Reading an antibody interface on a SPOR domain-containing protein

The surface this antibody covers is formed mainly by two helices of its target, a SPOR domain-containing protein from Brevibacillus. One helix and the loop leading into it display a mix of positive and negative charges. The other offers two methionines and a glutamate, then runs into a short tail ending in leucine.

The target sequence is: MWVKWVSIHQSYGLPRAAEDYRQRLKLAHIRSRITSKKSGATFIYNLQVPIGEKDRALQVLHTMKKEMQL

The binder is an antibody Fv, made of heavy-chain and light-chain variable domains, and it starts as: VH: EVQLVQSGAEVKKPGESLKISCKGSGYLSTVHFFGWVRQMPGKGLEWMGYIRPFFSLTRYSEKFKVQVTISADKSISTAYLQWSSLKASDTAMYYCARGKRPPSGSLVIDVWGQGTLVTVSS VL: DIVMTQTPLSLSVTPGQPASISCRSSQSFEDSEGNSFLHWYLQKPGQSPQLLIYEVSKRFSGVPDRFSGSGSGTDFTLKISRVEAEDVGVYYCMQSSQDPLTFGQGTKVEIK

Residues are numbered sequentially along each chain, without an antibody numbering scheme. Every structure and binding outcome described here comes from computational prediction, and none has been measured. Each round makes one mutation in the template, meaning the best design so far, and compares the variant with it.

What happens when heavy-chain p.Ser104Trp puts a large aromatic ring in CDR-H3? The modelled interface deteriorates. The serine makes a backbone hydrogen bond with target Arg16, whereas the tryptophan cannot be placed reliably. Its bulk may be hard to accommodate, but there are no dependable contacts to confirm that. The starting design remains the template.

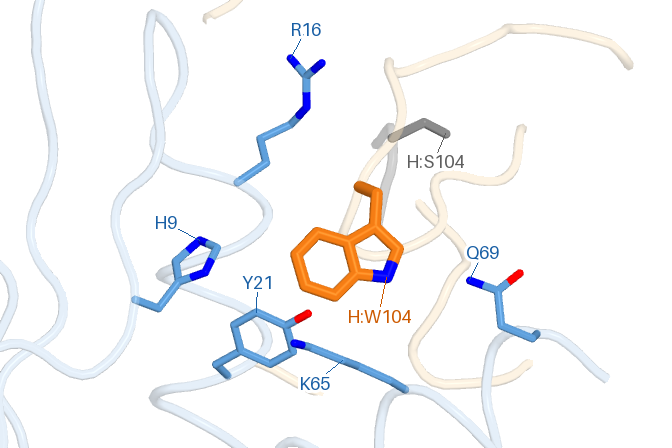
Heavy-chain p.Ser104Trp, with the old side chain in gray, the new one in orange and target residues, including Arg16, Tyr21 and Lys65, in blue. These views use one predicted model apiece and draw its polar contacts as dashes; the text counts only contacts that most of the models share.

How does an acid fare at the same site, with heavy-chain p.Ser104Glu? It is predicted to weaken binding. A glutamate could in principle pair with target Arg16, but its position is uncertain, leaving no evidence of such a pair. Since two very different larger residues both lose ground, serine's small size may be what suits this spot.

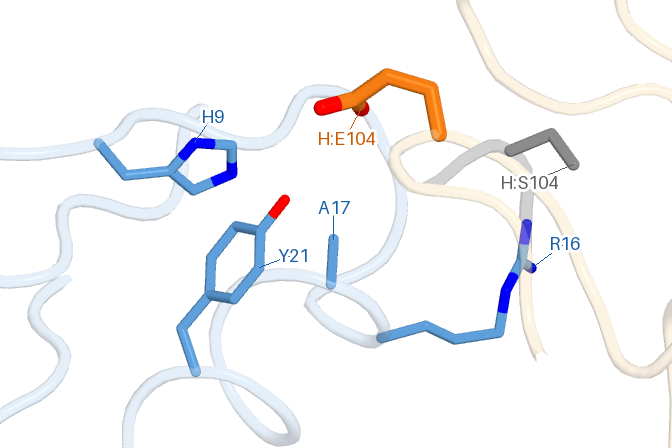
Heavy-chain p.Ser104Glu beside target Arg16, Ala17 and Tyr21.

What does heavy-chain p.Thr30Asp do in CDR-H1? The modelled interface improves, and the mutation joins the template. Threonine rests against target Arg24 and Leu27, while aspartate keeps the Arg24 contact and adds a salt bridge to it. That pairing plausibly outweighs the like charge of target Glu67 nearby. Other contacts shift too: heavy-chain Ser29 and Val31 let go of Glu67, heavy-chain Phe55 reaches target Glu19, and heavy-chain Pro103 meets target Lys65 and Gln69.

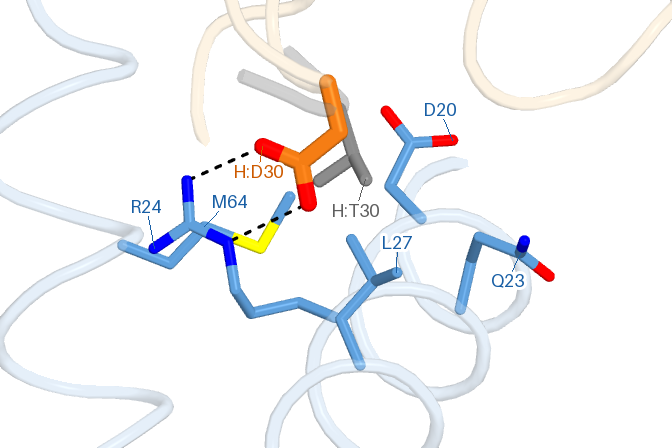
Heavy-chain p.Thr30Asp with target Gln23, Arg24 and Leu27.

What follows from heavy-chain p.Val108Thr, which trades a methyl group for a hydroxyl in CDR-H3? Predicted binding weakens sharply, so valine stays. It lies against Leu70, the target's terminal residue, and the threonine has no reliable placement. Because the two side chains are nearly the same shape, the likely problem is polarity next to a greasy leucine.

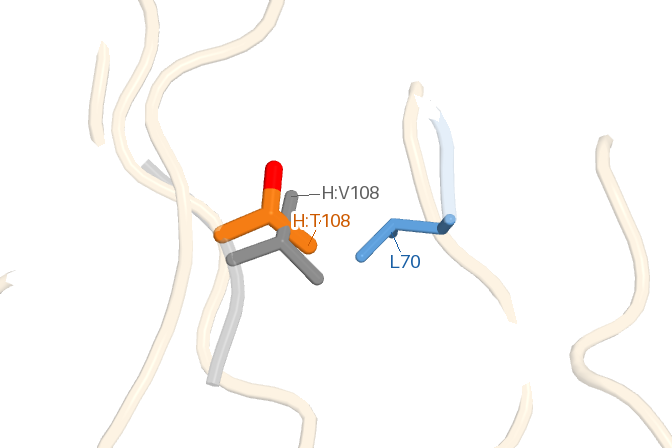
Heavy-chain p.Val108Thr next to target Leu70.

How does CDR-L3 respond to light-chain p.Ser97Leu? The mutation is predicted to strengthen binding and is carried forward. Serine and leucine both make a backbone hydrogen bond with target Arg16. Elsewhere, heavy-chain Val31 regains target Glu67 and heavy-chain Phe55 loses target Glu19. These contacts do not clearly explain the gain.

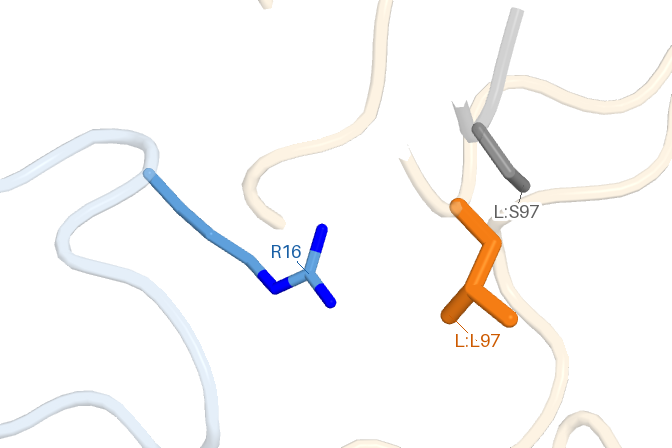
Light-chain p.Ser97Leu alongside target Arg16.

What if heavy-chain p.Gly105Pro stiffens CDR-H3? The modelled interface deteriorates badly, and glycine is kept. Glycine only grazes target Arg16 and Ala17, while proline makes a backbone hydrogen bond with Arg16. Among several surrounding shifts, however, light-chain Phe37 moves from target Arg16 to Leu14, and heavy-chain Pro103 loses target Lys65. The loop may need a backbone shape that glycine allows and proline restricts.

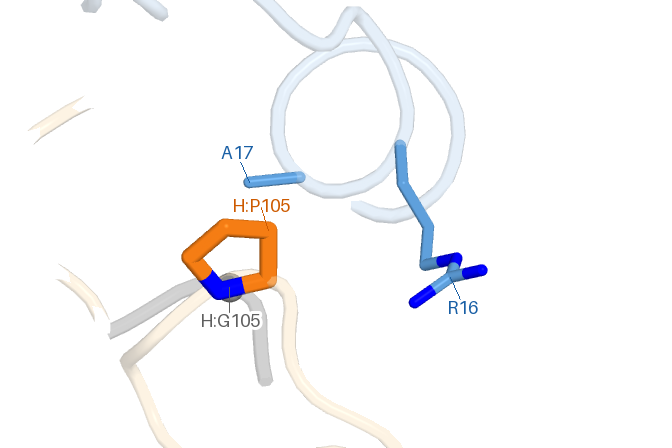
Heavy-chain p.Gly105Pro near target Arg16 and Ala17.

What comes of shortening a CDR-H3 side chain with heavy-chain p.Lys100Ser? Binding is predicted to weaken greatly. Lysine hydrogen-bonds to the backbone of target Glu67 and Gln69 and lies along Met68 and Leu70. Its charged tip suits the carbonyls exposed at a helix end, and its carbon chain suits nonpolar neighbours. Serine, whose placement is unresolved, is probably too short for either job. The template keeps lysine.

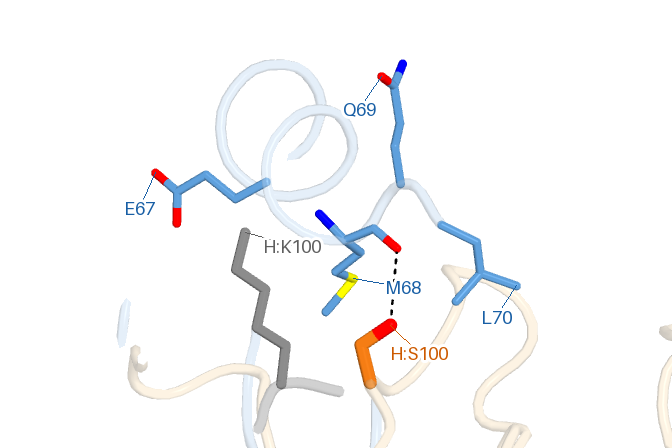
Heavy-chain p.Lys100Ser with target Glu67, Met68, Gln69 and Leu70.

How does an isomer compare, in light-chain p.Leu97Ile? The modelled interface deteriorates, so leucine stays. The backbone hydrogen bond with target Arg16 survives, and the contacts offer no explanation. One possibility is that isoleucine, which branches right beside the backbone, sits less comfortably in this loop.

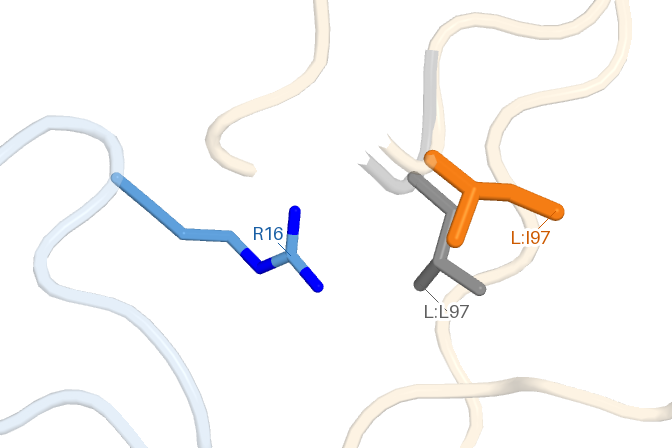
Light-chain p.Leu97Ile beside target Arg16.

What happens when heavy-chain p.Asp30Asn removes a charge while keeping the shape? It is predicted to weaken binding and is set aside. Asparagine hydrogen-bonds to target Gln23 and Arg24 and avoids the repulsion from Glu67, but it gives up the Arg24 salt bridge. Contacts around target Arg16 also rearrange. With aspartate ahead of both threonine and asparagine, the negative charge looks like the useful feature.

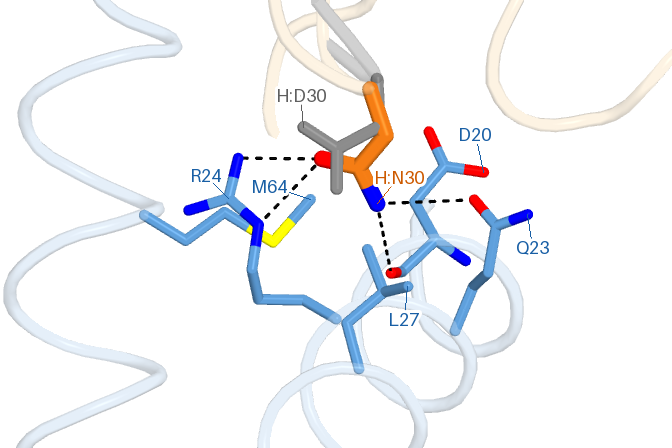
Heavy-chain p.Asp30Asn with target Gln23, Arg24 and Leu27.

What does one more carbon do next door, in heavy-chain p.Val31Leu? The modelled interface deteriorates markedly. Both residues touch target Met64, Glu67 and Met68. Farther away, heavy-chain Asp110 loses target Leu70, while new contacts include a salt bridge from heavy-chain Arg59 to target Glu19. Such distant changes suggest that leucine nudges the antibody out of a snug fit. Valine is retained.

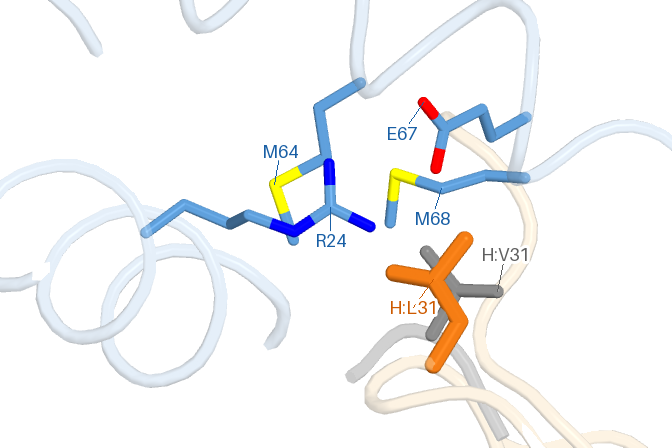
Heavy-chain p.Val31Leu among target Arg24, Met64, Glu67 and Met68.

What is the effect of removing a CDR-L1 side chain with light-chain p.Ser32Gly? Predicted binding is essentially unchanged, and the template stays as it is. Serine has no consistent contact with the target, and glycine merely brushes target Tyr12, as might be expected at the edge of an interface.

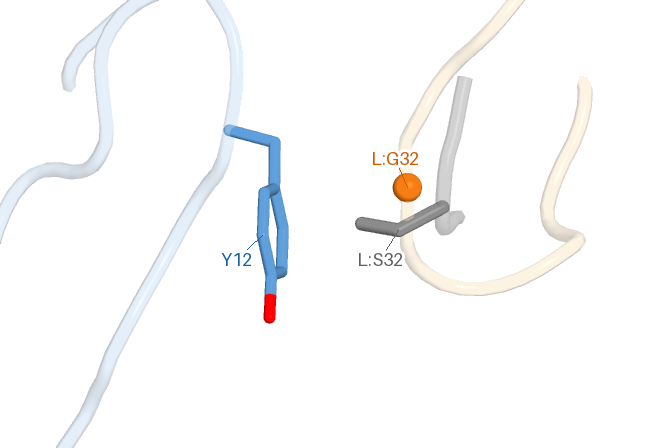
Light-chain p.Ser32Gly near target Tyr12.

How does CDR-H3 take heavy-chain p.Arg101Tyr? The modelled interface deteriorates severely, so arginine remains. It lies against target Arg16 and Ala17 and forms a salt bridge with target Asp20. The prediction gives no trustworthy position for tyrosine, but a neutral ring cannot supply that charge pair, which is a likely reason for the loss.

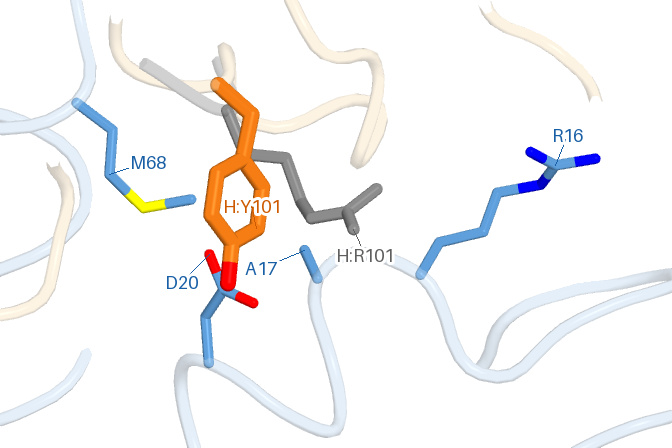
Heavy-chain p.Arg101Tyr, laid onto the earlier design's pose, with target Arg16, Ala17, Asp20 and Met68.

What about opening a ring in the same loop with heavy-chain p.Pro103Gln? This is predicted to weaken binding. Proline touches target Lys65, Met68 and Gln69, and glutamine keeps only Lys65. Hydrogen bonds appear elsewhere, but heavy-chain Arg101 now sits near the like charge of target Arg16. Proline, which stays, probably provides both a compact packing surface and a steadier loop.

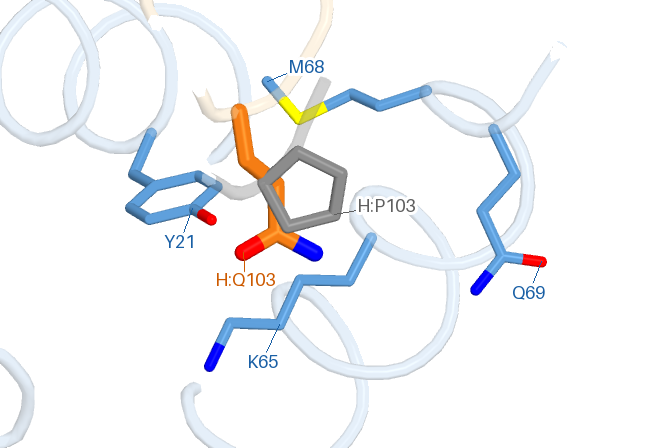
Heavy-chain p.Pro103Gln with target Tyr21, Lys65, Met68 and Gln69.

What results when light-chain p.Phe37Gln swaps a CDR-L1 ring for an amide? The modelled interface deteriorates steeply, and the mutation is dropped. Phenylalanine rests on target Arg16, whereas glutamine hydrogen-bonds to it and touches target Leu14. Heavy-chain Arg101 again ends up near the charge of Arg16. An aromatic face can be a good partner for arginine, and the added hydrogen bonds apparently do not make up for it.

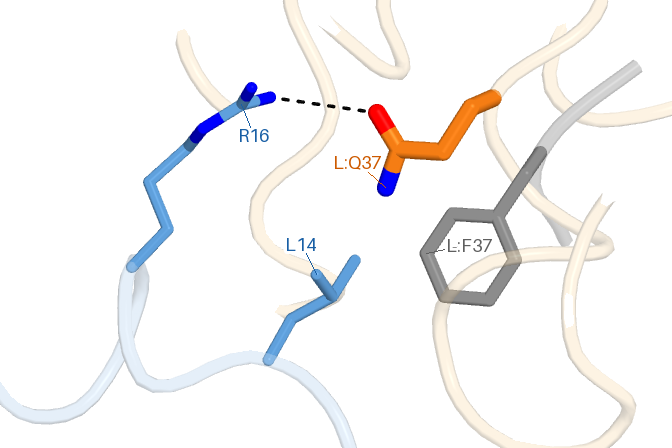
Light-chain p.Phe37Gln beside target Leu14 and Arg16.

How does an aromatic residue fare in CDR-L3, with light-chain p.Leu97Tyr? The modelled interface holds about level, and the template keeps leucine. Once more the backbone hydrogen bond with target Arg16 persists. Taken together, the four residues seen here hint at a preference for a sizeable side chain that does not branch beside the backbone, though no target contact shows why.

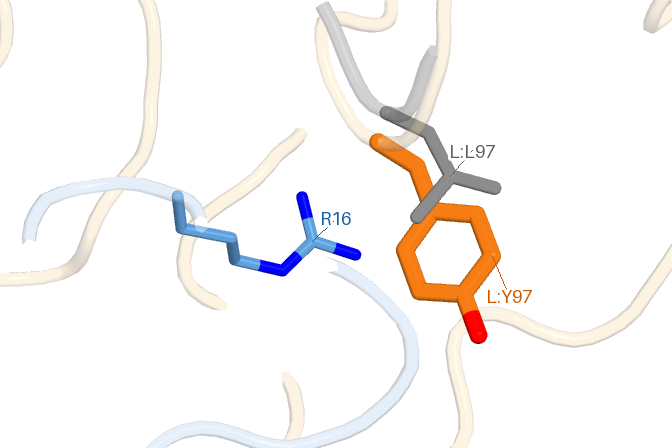
Light-chain p.Leu97Tyr next to target Arg16.

What does the framework mutation light-chain p.Tyr54Asn do? It is predicted to weaken binding substantially, so tyrosine is kept. Both residues touch target Leu70, but with asparagine in place, heavy-chain Lys100 loses its own contact with that leucine. The broad ring may hold the target's tail where other antibody residues can reach it.

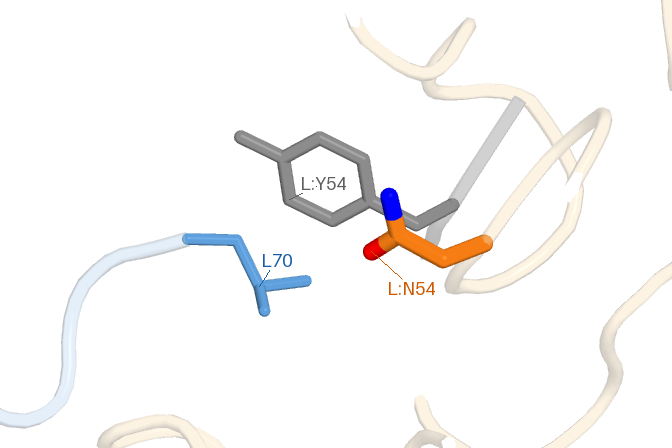
Light-chain p.Tyr54Asn alongside target Leu70.

What happens when heavy-chain p.Pro102Arg adds a long, charged side chain to CDR-H3? The modelled interface improves, and this variant becomes the template. Proline touches only target Leu70. Arginine keeps that contact and hydrogen-bonds to target Gln69 and the backbone of Met68. Heavy-chain Arg101 also gains Met68, while heavy-chain Pro103 releases Gln69. Arginine's reach and hydrogen-bond donors seem well matched to the tail.

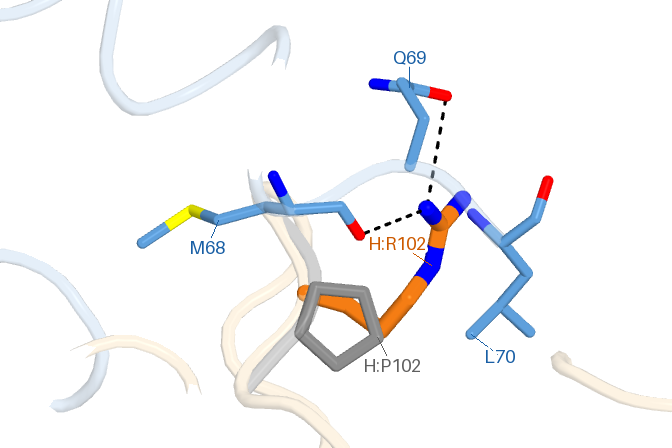
Heavy-chain p.Pro102Arg with target Met68, Gln69 and Leu70.

How does a short polar residue compare there, in heavy-chain p.Arg102Thr? Predicted binding weakens, and arginine stays. Threonine only skims target Ala17 and Met68, giving up the hydrogen bonds and the Leu70 contact. New contacts form around target Arg16, including a salt bridge from light-chain Asp31, but they apparently fail to compensate. This supports the idea that reach matters here.

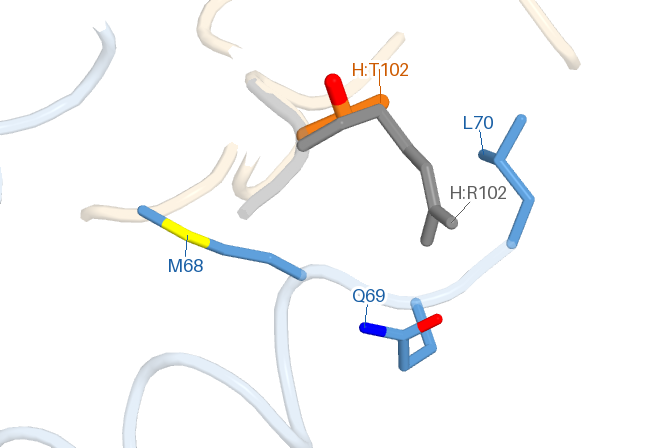
Heavy-chain p.Arg102Thr near target Met68, Gln69 and Leu70.

The best design overall combines heavy-chain p.Thr30Asp, heavy-chain p.Pro102Arg and light-chain p.Ser97Leu. Its interface is modelled with confidence, and it is predicted to bind far better than the starting design.

Its sequence is: VH: EVQLVQSGAEVKKPGESLKISCKGSGYLSDVHFFGWVRQMPGKGLEWMGYIRPFFSLTRYSEKFKVQVTISADKSISTAYLQWSSLKASDTAMYYCARGKRRPSGSLVIDVWGQGTLVTVSS VL: DIVMTQTPLSLSVTPGQPASISCRSSQSFEDSEGNSFLHWYLQKPGQSPQLLIYEVSKRFSGVPDRFSGSGSGTDFTLKISRVEAEDVGVYYCMQSLQDPLTFGQGTKVEIK

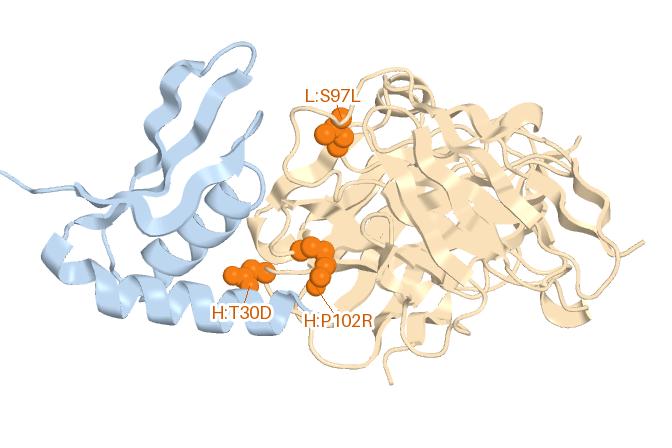
The whole final complex, with the target in pale blue, the binder in pale orange and the side chains that differ from the start as orange spheres.

Against this target, the predictions favor a binder that encloses the tail. Target Leu70 is best served by nonpolar heavy-chain Val108 and aromatic light-chain Tyr54, with heavy-chain Asp110 alongside. Long, basic side chains at heavy-chain positions 100 and 102 lie against that leucine while hydrogen-bonding to the nearby target backbone. Compact heavy-chain Val31 and Pro103 cover the helix around target Met68.

On the charged helix, the predictions favor opposite charges: heavy-chain Asp30 for target Arg24, and heavy-chain Arg101 for target Asp20. Heavy-chain Arg52 and Phe55 also contact Asp20, although no round tests them. Target Arg16 is best met by the ring of light-chain Phe37 and a backbone hydrogen bond at light-chain position 97, where leucine and tyrosine do about equally well.

The changes the predictions disfavor are shorter or more polar replacements around target Leu70, loss of either charge pair, extra bulk at heavy-chain Val31 or Ser104, and proline in place of heavy-chain Gly105. They also argue against trading the rings of light-chain Phe37 or heavy-chain Pro103 for a flexible amide, even when new hydrogen bonds come with the exchange.